Student: How does an antibody grip a site where charges of both signs lie among nonpolar side chains?

Tutor: It has to cover the greasy groups while repaying any charge it strips of water. Here that site is on the ligand-binding domain of an AsnC/Lrp transcription regulator from Nitrososphaerota, mostly on helices and adjoining loops. All the structures and binding effects we discuss are computed predictions, not measurements.

Student: The target sequence is: MTITVILHIYVESNKLENVCKLLNSMHEVSDVFEVTGDYDVIAVMEAESVSKFREILKTDLLKIEGIKAITSSIVLHTHKRNGEVLEV

The starting antibody Fv is: VH: EVQLVESGGNLVQPGGSLRLSCEVSGFKIGKYLMSWVRQAPGQGLEWLSIIWTDGDTYYAESVKDRFTISRPDSKNTLYLQMNSLRAEDTGTYFCARLRPGSGLYMDVWGQGTTVTVSS VL: DIQMTQSPSSLSASVGDRVTITCQASQDIIDGLNWYQQKPGKAPKLLIYGADILHTGVSSKFSGSGSGTHFTLTISSLQPEDIATYYCQQGDYDGLSFGGGTKVEIK

Co-folded model of the target and the binder:
Amino acid sequence: MTITVILHIYVESNKLENVCKLLNSMHEVSDVFEVTGDYDVIAVMEAESVSKFREILKTDLLKIEGIKAITSSIVLHTHKRNGEVLEV
Amino acid sequence: EVQLVESGGNLVQPGGSLRLSCEVSGFKIGKYLMSWVRQAPGQGLEWLSIIWTDGDTYYAESVKDRFTISRPDSKNTLYLQMNSLRAEDTGTYFCARLRPGSGLYMDVWGQGTTVTVSS
Amino acid sequence: DIQMTQSPSSLSASVGDRVTITCQASQDIIDGLNWYQQKPGKAPKLLIYGADILHTGVSSKFSGSGSGTHFTLTISSLQPEDIATYYCQQGDYDGLSFGGGTKVEIK
Repeated sequence: MTITVILHIYVESNKLENVCKLLNSMHEVSDVFEVTGDYDVIAVMEAESVSKFREILKTDLLKIEGIKAITSSIVLHTHKRNGEVLEV
Repeated sequence: EVQLVESGGNLVQPGGSLRLSCEVSGFKIGKYLMSWVRQAPGQGLEWLSIIWTDGDTYYAESVKDRFTISRPDSKNTLYLQMNSLRAEDTGTYFCARLRPGSGLYMDVWGQGTTVTVSS
Repeated sequence: DIQMTQSPSSLSASVGDRVTITCQASQDIIDGLNWYQQKPGKAPKLLIYGADILHTGVSSKFSGSGSGTHFTLTISSLQPEDIATYYCQQGDYDGLSFGGGTKVEIK
């Protein structure tokens, strides 16, 4: 029923703490990671549907001050979570 | 269905104390920002306090040091402890749920509870 | 503190009229401006957030515009059910504030 989306977030250098605080305050967001590499933050979220995710992306996520760009990946299948292999 | 129900409004003398409650159903209170807003009779809305998901709290200057917002996780209930009450604290008190965006906005409101501070 | 100045404080218009309410912030708030409707004896209801985003379930007769310090709420065709007081609100993370309200009536 729900979908899982991985967000790759590019953040203005002086806005990282603010962006993370706001992401932490969204009930749809289950994980927020400050990371090295091409992006600054990786977040994991749950949504009821692709259309609901698109709504949250446009109206809430992209409106957060300090976010330069978001690339999203919709999870097709979860093989392992929290150290446990999930059955198909 | 998401609902916020305030209670605890009463008649109280100046200098007194009162605790308001906001019972939440349809969501877990700890996953959202929550706020109290009041409205004096015939007047506009006045923001009072906010509690963040991480427990950080902020207050309007008019109630700072007199009011305390809290939400013990075990009760799914928001509280406002009001001390040293004054006549100007008379009004209807609403709880509201907030979401972040380009600024904080209140997507769900309770119906309010009435506080009267009078001798 | 960010002060919100809302105008007019009241207005009276005919059924079917286009109504415009303005809100001015004392500081640049980009698009962090929200609009609420409050009918007599009722709790406020969110209409628009982020200056121009219509909340789910709200009639498309309501629209918002503006950025920076100047914002407007437009009711495209006023109806009797739109009699209410309308409030703007800025949502800064350190402290929120409301405009003084605009009472809308029908002639």

Tutor: Numbering runs sequentially along each chain. Antibody residues carry VH or VL, and unlabelled ones are the target's. Each design modifies the incumbent, the best so far, and is compared with it.

Student: VH D54, in CDR-H2, forms a salt bridge with K21. What does VH D54S do?

Tutor: The design is inferior by the score. No reliable pose emerges, so its contacts are unknown, but serine cannot offer the lysine a negative charge, which may explain the loss.

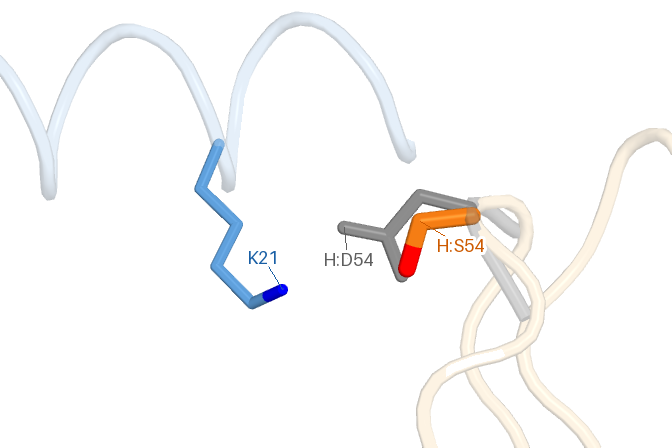
VH D54S near K21, laid onto the earlier pose, with the old side chain gray, the new one orange and target residues blue. Each close-up shows one of several predicted models, with close polar atoms joined by dashes; the text goes by what most predictions agree on, which may be fewer bonds.

Student: And VH D54Y + VH Y105R? The latter replaces a CDR-H3 tyrosine that hydrogen-bonds to D60.

Tutor: That is also inferior, and its pose is uncertain. Losing the charge opposite K21 could again be responsible, though the arginine's effect cannot be separated out.

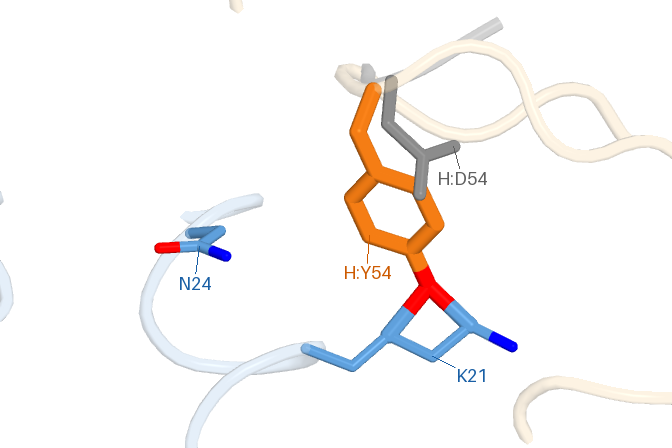
VH D54Y with K21 and N24.

Student: VH S102, in CDR-H3, rests against K63. How does VH S102A fare?

Tutor: It is superior by the score and becomes the incumbent. Alanine still lies against K63. Perhaps a methyl suits the lysine's hydrocarbon stem better than a hydroxyl that needs a partner.

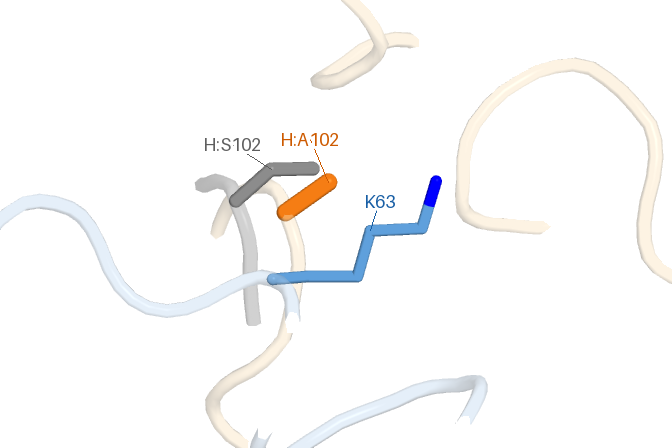
VH S102A with K63.

Student: What about VH L33I + VL Y49K? The CDR-H1 leucine leans on S25, and the framework tyrosine on T59.

Tutor: This pair is far superior, and both substitutions carry forward. VH I33 stays on S25, while VL K49 hydrogen-bonds to T59 and forms a salt bridge with D60. VL T56 gains a hydrogen bond to E55 and VH Y105 packs against D60, although VH T53 loses its bond to S25 and VH A102 eases off K63. The new charge pairing is a plausible cause, but neither substitution is tested alone.

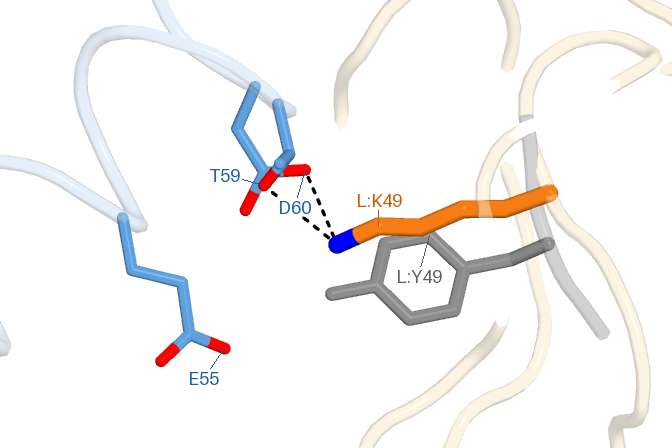
VL Y49K with E55, T59 and D60.

Student: In CDR-H3, VH G101 only grazes D60, K63 and I64, and VH A102 grazes K63. What comes of VH G101M + VH A102L?

Tutor: By the score it is far inferior. With no trustworthy pose, I can only infer that the larger side chains crowd the target or that the loop needs glycine's flexibility.

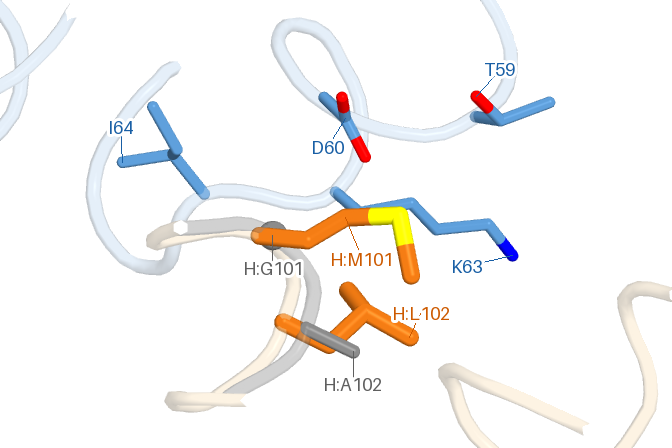
VH G101M + VH A102L laid onto the earlier pose, with T59, D60, K63 and I64.

Student: VH Y105 now both hydrogen-bonds to D60 and packs against it. What happens with VH Y105F?

Tutor: The result is inferior. Phenylalanine hardly reaches D60. Keeping a bulky ring beside a carboxylate, with no hydroxyl to bond to it, may be unfavorable.

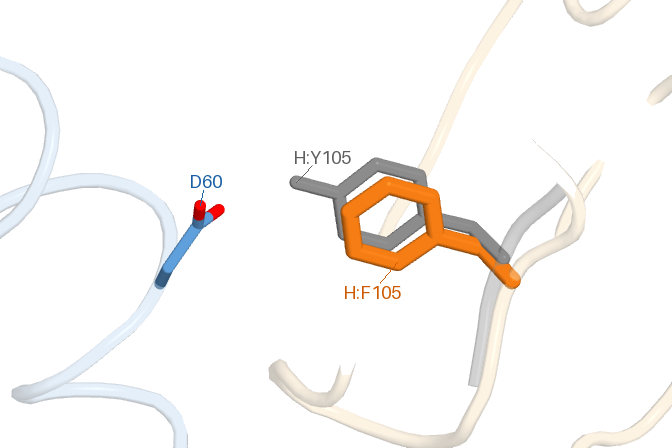
VH Y105F with D60.

Student: VH Y32 in CDR-H1 sits against H27, and VH R99 in CDR-H3 forms salt bridges with E28 and D60. How about VH Y32M + VH R99S?

Tutor: That design is far inferior by the score. Methionine still meets H27, but serine has no lasting contact. VH P100 gains contact with S25, while VH K31 leaves H27, VH W52 leaves S25, and VH T53 loses a hydrogen bond to the N24 backbone. The missing salt bridges are likely contributors, though both substitutions may matter.

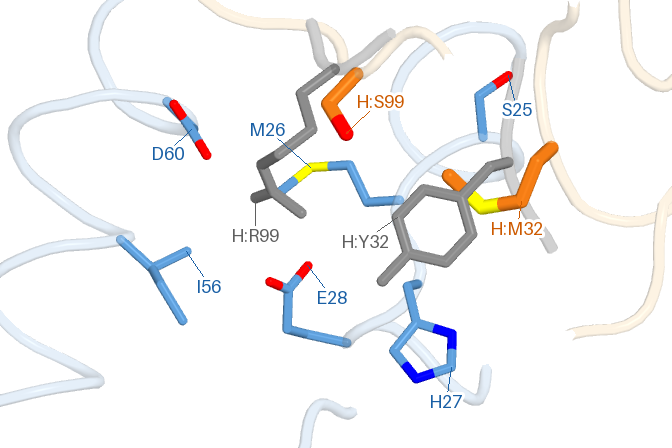
VH Y32M + VH R99S with S25, M26, H27, E28, I56 and D60.

Student: VH K31 and VH Y32 both lie against H27. What does VH K31I + VH Y32P give?

Tutor: It is about level with the incumbent, which stays. Isoleucine keeps the H27 contact, and proline merely brushes S25. VH P100 picks up I64, while VH W52 and VH T53 come off S25 and the N24 backbone bond goes. This edge of the interface seems tolerant, although the two effects could offset each other.

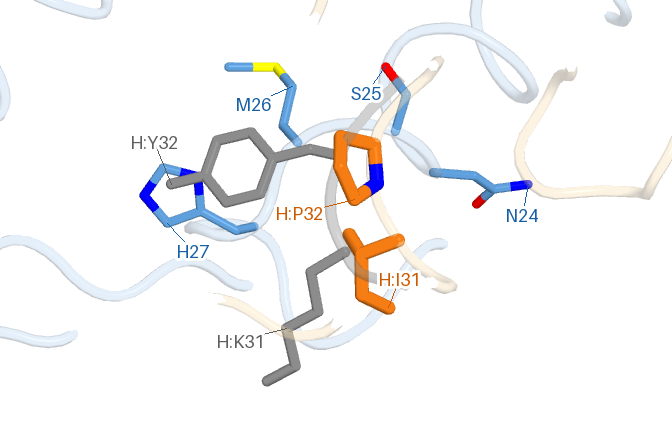
VH K31I + VH Y32P with N24, S25, M26 and H27.

Student: VH R99K keeps a positive charge at the position bridging E28 and D60. Where does it land?

Tutor: Inferior by the score. Lysine pairs with E28 alone. The bonds to E55 and the N24 backbone also vanish, though VH T53 bonds to S25 again and VH A102 returns to K63. Arginine's broad guanidinium group can probably span both acids in a way that lysine's amine cannot.

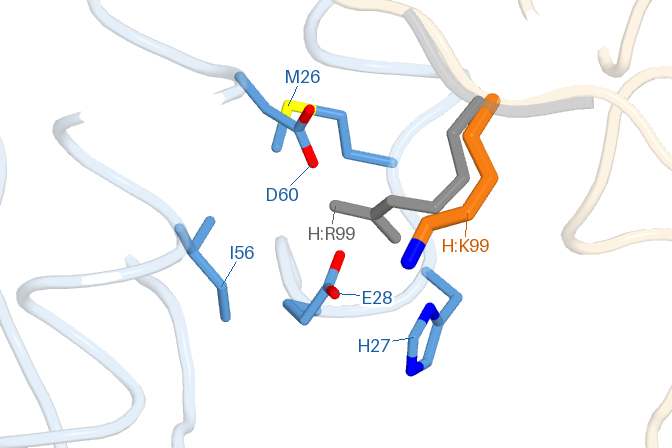
VH R99K with M26, H27, E28, I56 and D60.

Student: VH I33 contacts S25, and VL Y93, in CDR-L3, covers N18 and L22. What about VH I33T + VL Y93W?

Tutor: Together they are inferior. Threonine scarcely touches S25, and tryptophan lies on K21 instead of N18 and L22. Either the thinner packing at S25 or the uncovering of nonpolar L22 could account for it.

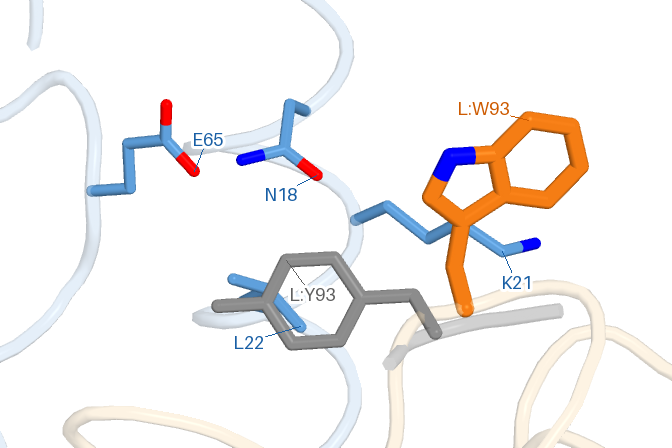
VL Y93W with N18, K21, L22 and E65.

Student: VH Y105H puts a different polar ring where tyrosine bonds to D60. How does it compare?

Tutor: It comes out inferior by the score. Histidine makes only glancing contact with D60, although VH A102 settles against K63. This shorter ring probably takes up room without reaching far enough to bond.

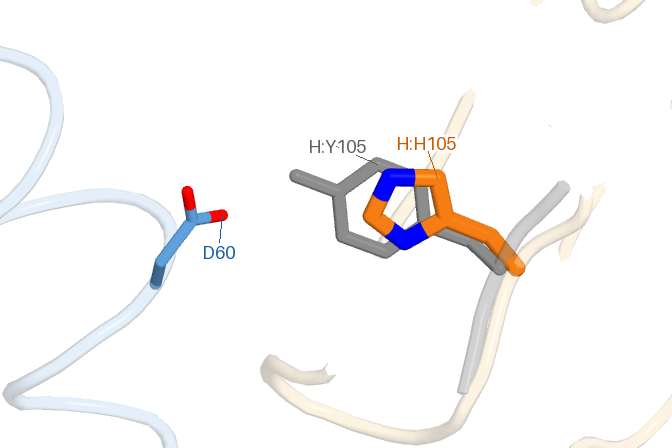
VH Y105H with D60.

Student: VH K31 rests on H27, while VL D94 in CDR-L3 has no persistent contact. What does VH K31R + VL D94E change?

Tutor: The score is essentially unchanged, so neither is kept. Arginine retains the packing and adds a hydrogen bond to the H27 backbone, and glutamate stays clear of the target. If that bond is exposed, it may merely replace one to water.

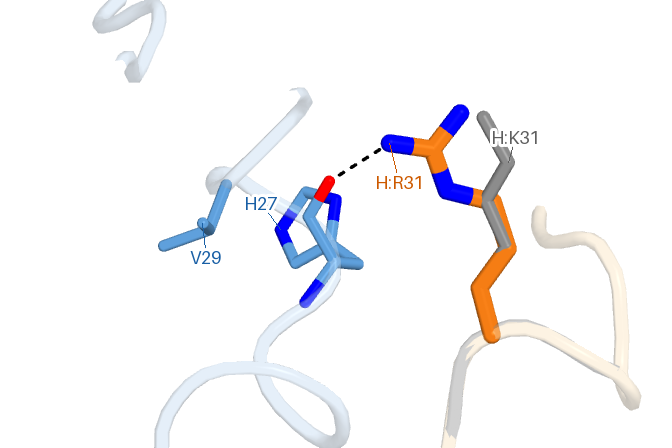
VH K31R with H27 and V29.

Student: And VH I33V + VH Y105E, at the residues touching S25 and D60 respectively?

Tutor: Far inferior. Valine barely reaches S25, and glutamate puts a negative charge near D60. VH P100 gains contact with S25, but VL K49 loses its bond to T59, VL T56 its bond to E55, and VL Y93 its contact with L22. Repulsion between the acids is a likely cause, perhaps compounded by the smaller valine.

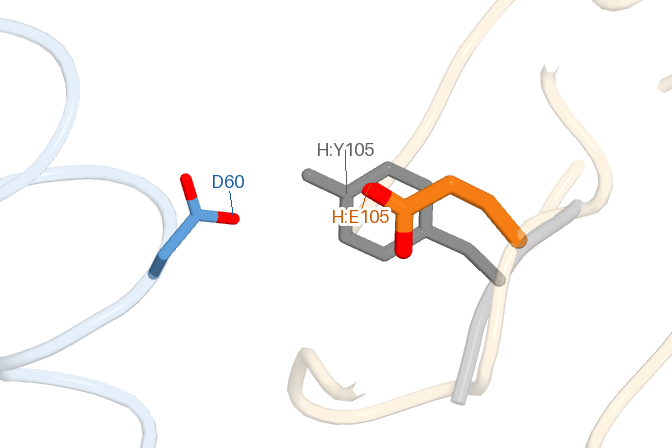
VH Y105E with D60.

Student: VL I30, in CDR-L1, makes no stable contact, and VL Y93 lies over N18 and L22. What of VL I30N + VL Y93F?

Tutor: This design is superior by the score and takes over as incumbent. Asparagine just brushes E65, while phenylalanine keeps N18 and L22 and adds K21. A ring without the hydroxyl may sit better on the leucine and the lysine's stem, but the asparagine could share the credit.

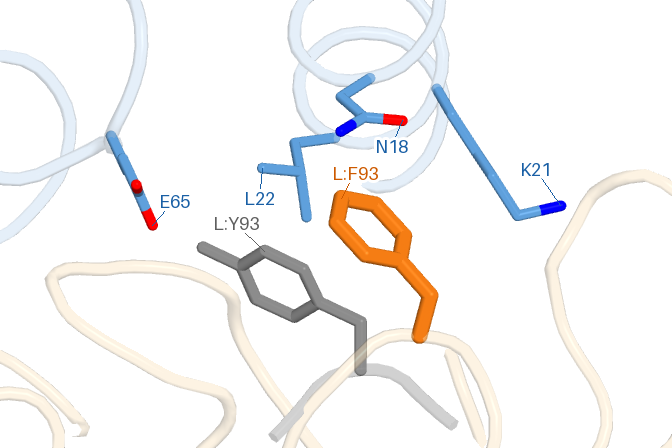
VL Y93F with N18, K21, L22 and E65.

Student: In this incumbent, VH Y32 packs against H27 and hydrogen-bonds to it, and VL F93 covers N18, K21 and L22. What follows from VH Y32K + VL F93G?

Tutor: A far inferior design. Lysine touches H27 without the bond, and glycine holds no contact. VH K31 leaves H27, VH W52 leaves S25, and the N24 backbone bond is lost. Since VH Y32 was replaced in an earlier pair at little cost, I suspect the missing VL ring, though lysine may also hurt.

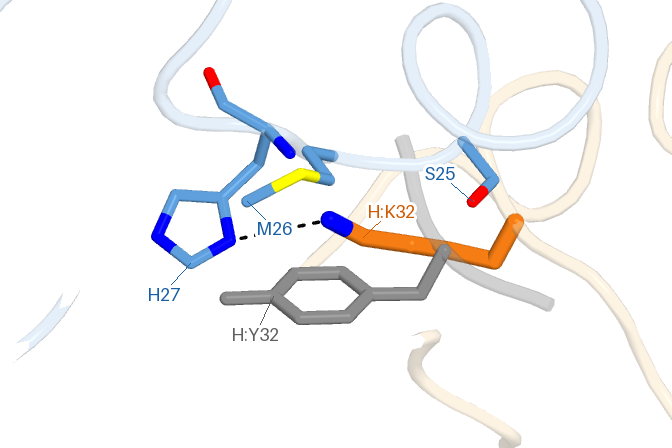
VH Y32K with S25, M26 and H27.

Student: How does VH I33Y + VH R99L do, replacing the contact with S25 and the salt bridges to E28 and D60?

Tutor: The score marks it far inferior, and no dependable pose is found. Leucine cannot balance either acid, and tyrosine may be too large beside S25, but both explanations are conjecture.

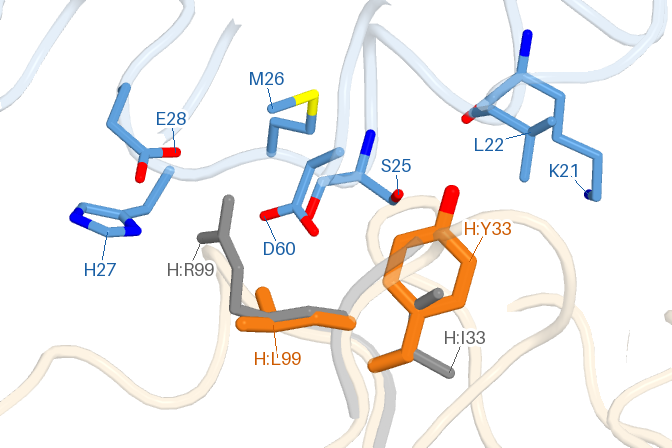
VH R99L + VH I33Y laid onto the earlier pose, with K21, L22, S25, M26, H27, E28 and D60.

Student: VH Y105A removes both the ring and the hydroxyl that meet D60. What is the outcome?

Tutor: It roughly ties, and the incumbent keeps its tyrosine. Alanine has no regular contact. VH T53 bonds to S25 and VH P100 packs there, while VH W52 leaves S25 and VL K49 loses its bond to T59. So the tyrosine's bond appears dispensable. Alanine may leave room for water around D60 where phenylalanine and histidine do not, but the contacts cannot settle that.

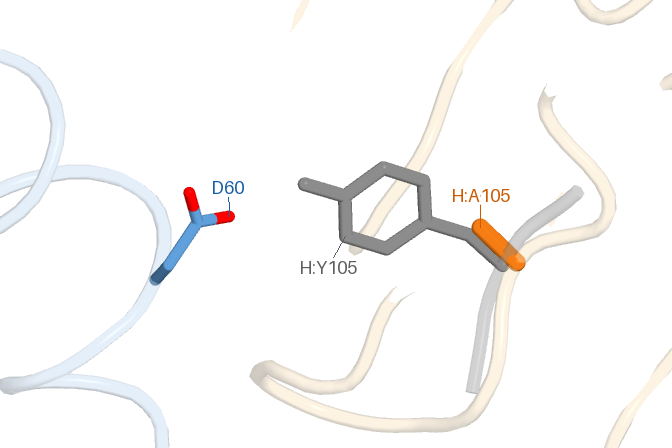
VH Y105A with D60.

Student: VH W52, in CDR-H2, spreads over K21, L22 and S25, and VH A102 skims K63. What about VH W52F + VH A102S?

Tutor: It is inferior by the score. Phenylalanine keeps only K21, serine still skims K63, and VH T53 gains a bond to S25. The smaller ring probably covers too little, but restoring the serine also undoes an earlier gain.

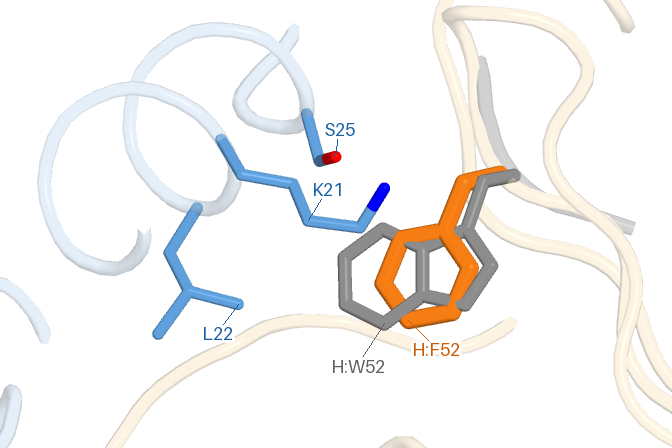
VH W52F with K21, L22 and S25.

Student: Which design is best overall?

Tutor: The one carrying VH L33I + VH S102A + VL I30N + VL Y49K + VL Y93F. It is far superior to the start by the score, and its interface is predicted with confidence. Its sequence is: VH: EVQLVESGGNLVQPGGSLRLSCEVSGFKIGKYIMSWVRQAPGQGLEWLSIIWTDGDTYYAESVKDRFTISRPDSKNTLYLQMNSLRAEDTGTYFCARLRPGAGLYMDVWGQGTTVTVSS VL: DIQMTQSPSSLSASVGDRVTITCQASQDINDGLNWYQQKPGKAPKLLIKGADILHTGVSSKFSGSGSGTHFTLTISSLQPEDIATYYCQQGDFDGLSFGGGTKVEIK

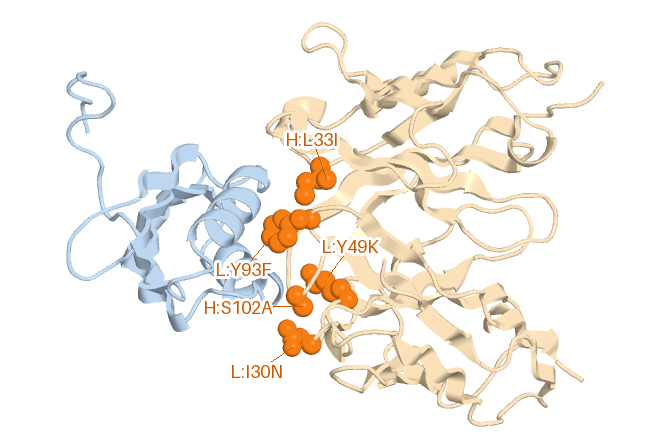
The final complex, with the target pale blue, the binder pale orange and side chains that differ from the start as orange spheres.

Student: What does this target want from a binder?

Tutor: The predictions favor matched charges around a covered nonpolar patch. K21 wants acidic partners: VH D54, accompanied by the untested VH D56. E28 and D60 want arginine at VH 99, and the largest gain includes lysine at VL 49 beside T59 and D60. Around L22, the favored designs have tryptophan at VH 52 and phenylalanine at VL 93, with isoleucine at VH 33 against S25, though these preferences come from paired substitutions.

Near K63 the predictions favor small residues, glycine at VH 101 and alanine at VH 102. VH 105 accepts tyrosine or alanine, and VH 31 appears permissive. They argue against neutralizing VH 54 or VH 99, enlarging VH 101 and VH 102 together, stripping the ring from VL 93, and putting phenylalanine, histidine or an acid at VH 105 beside D60.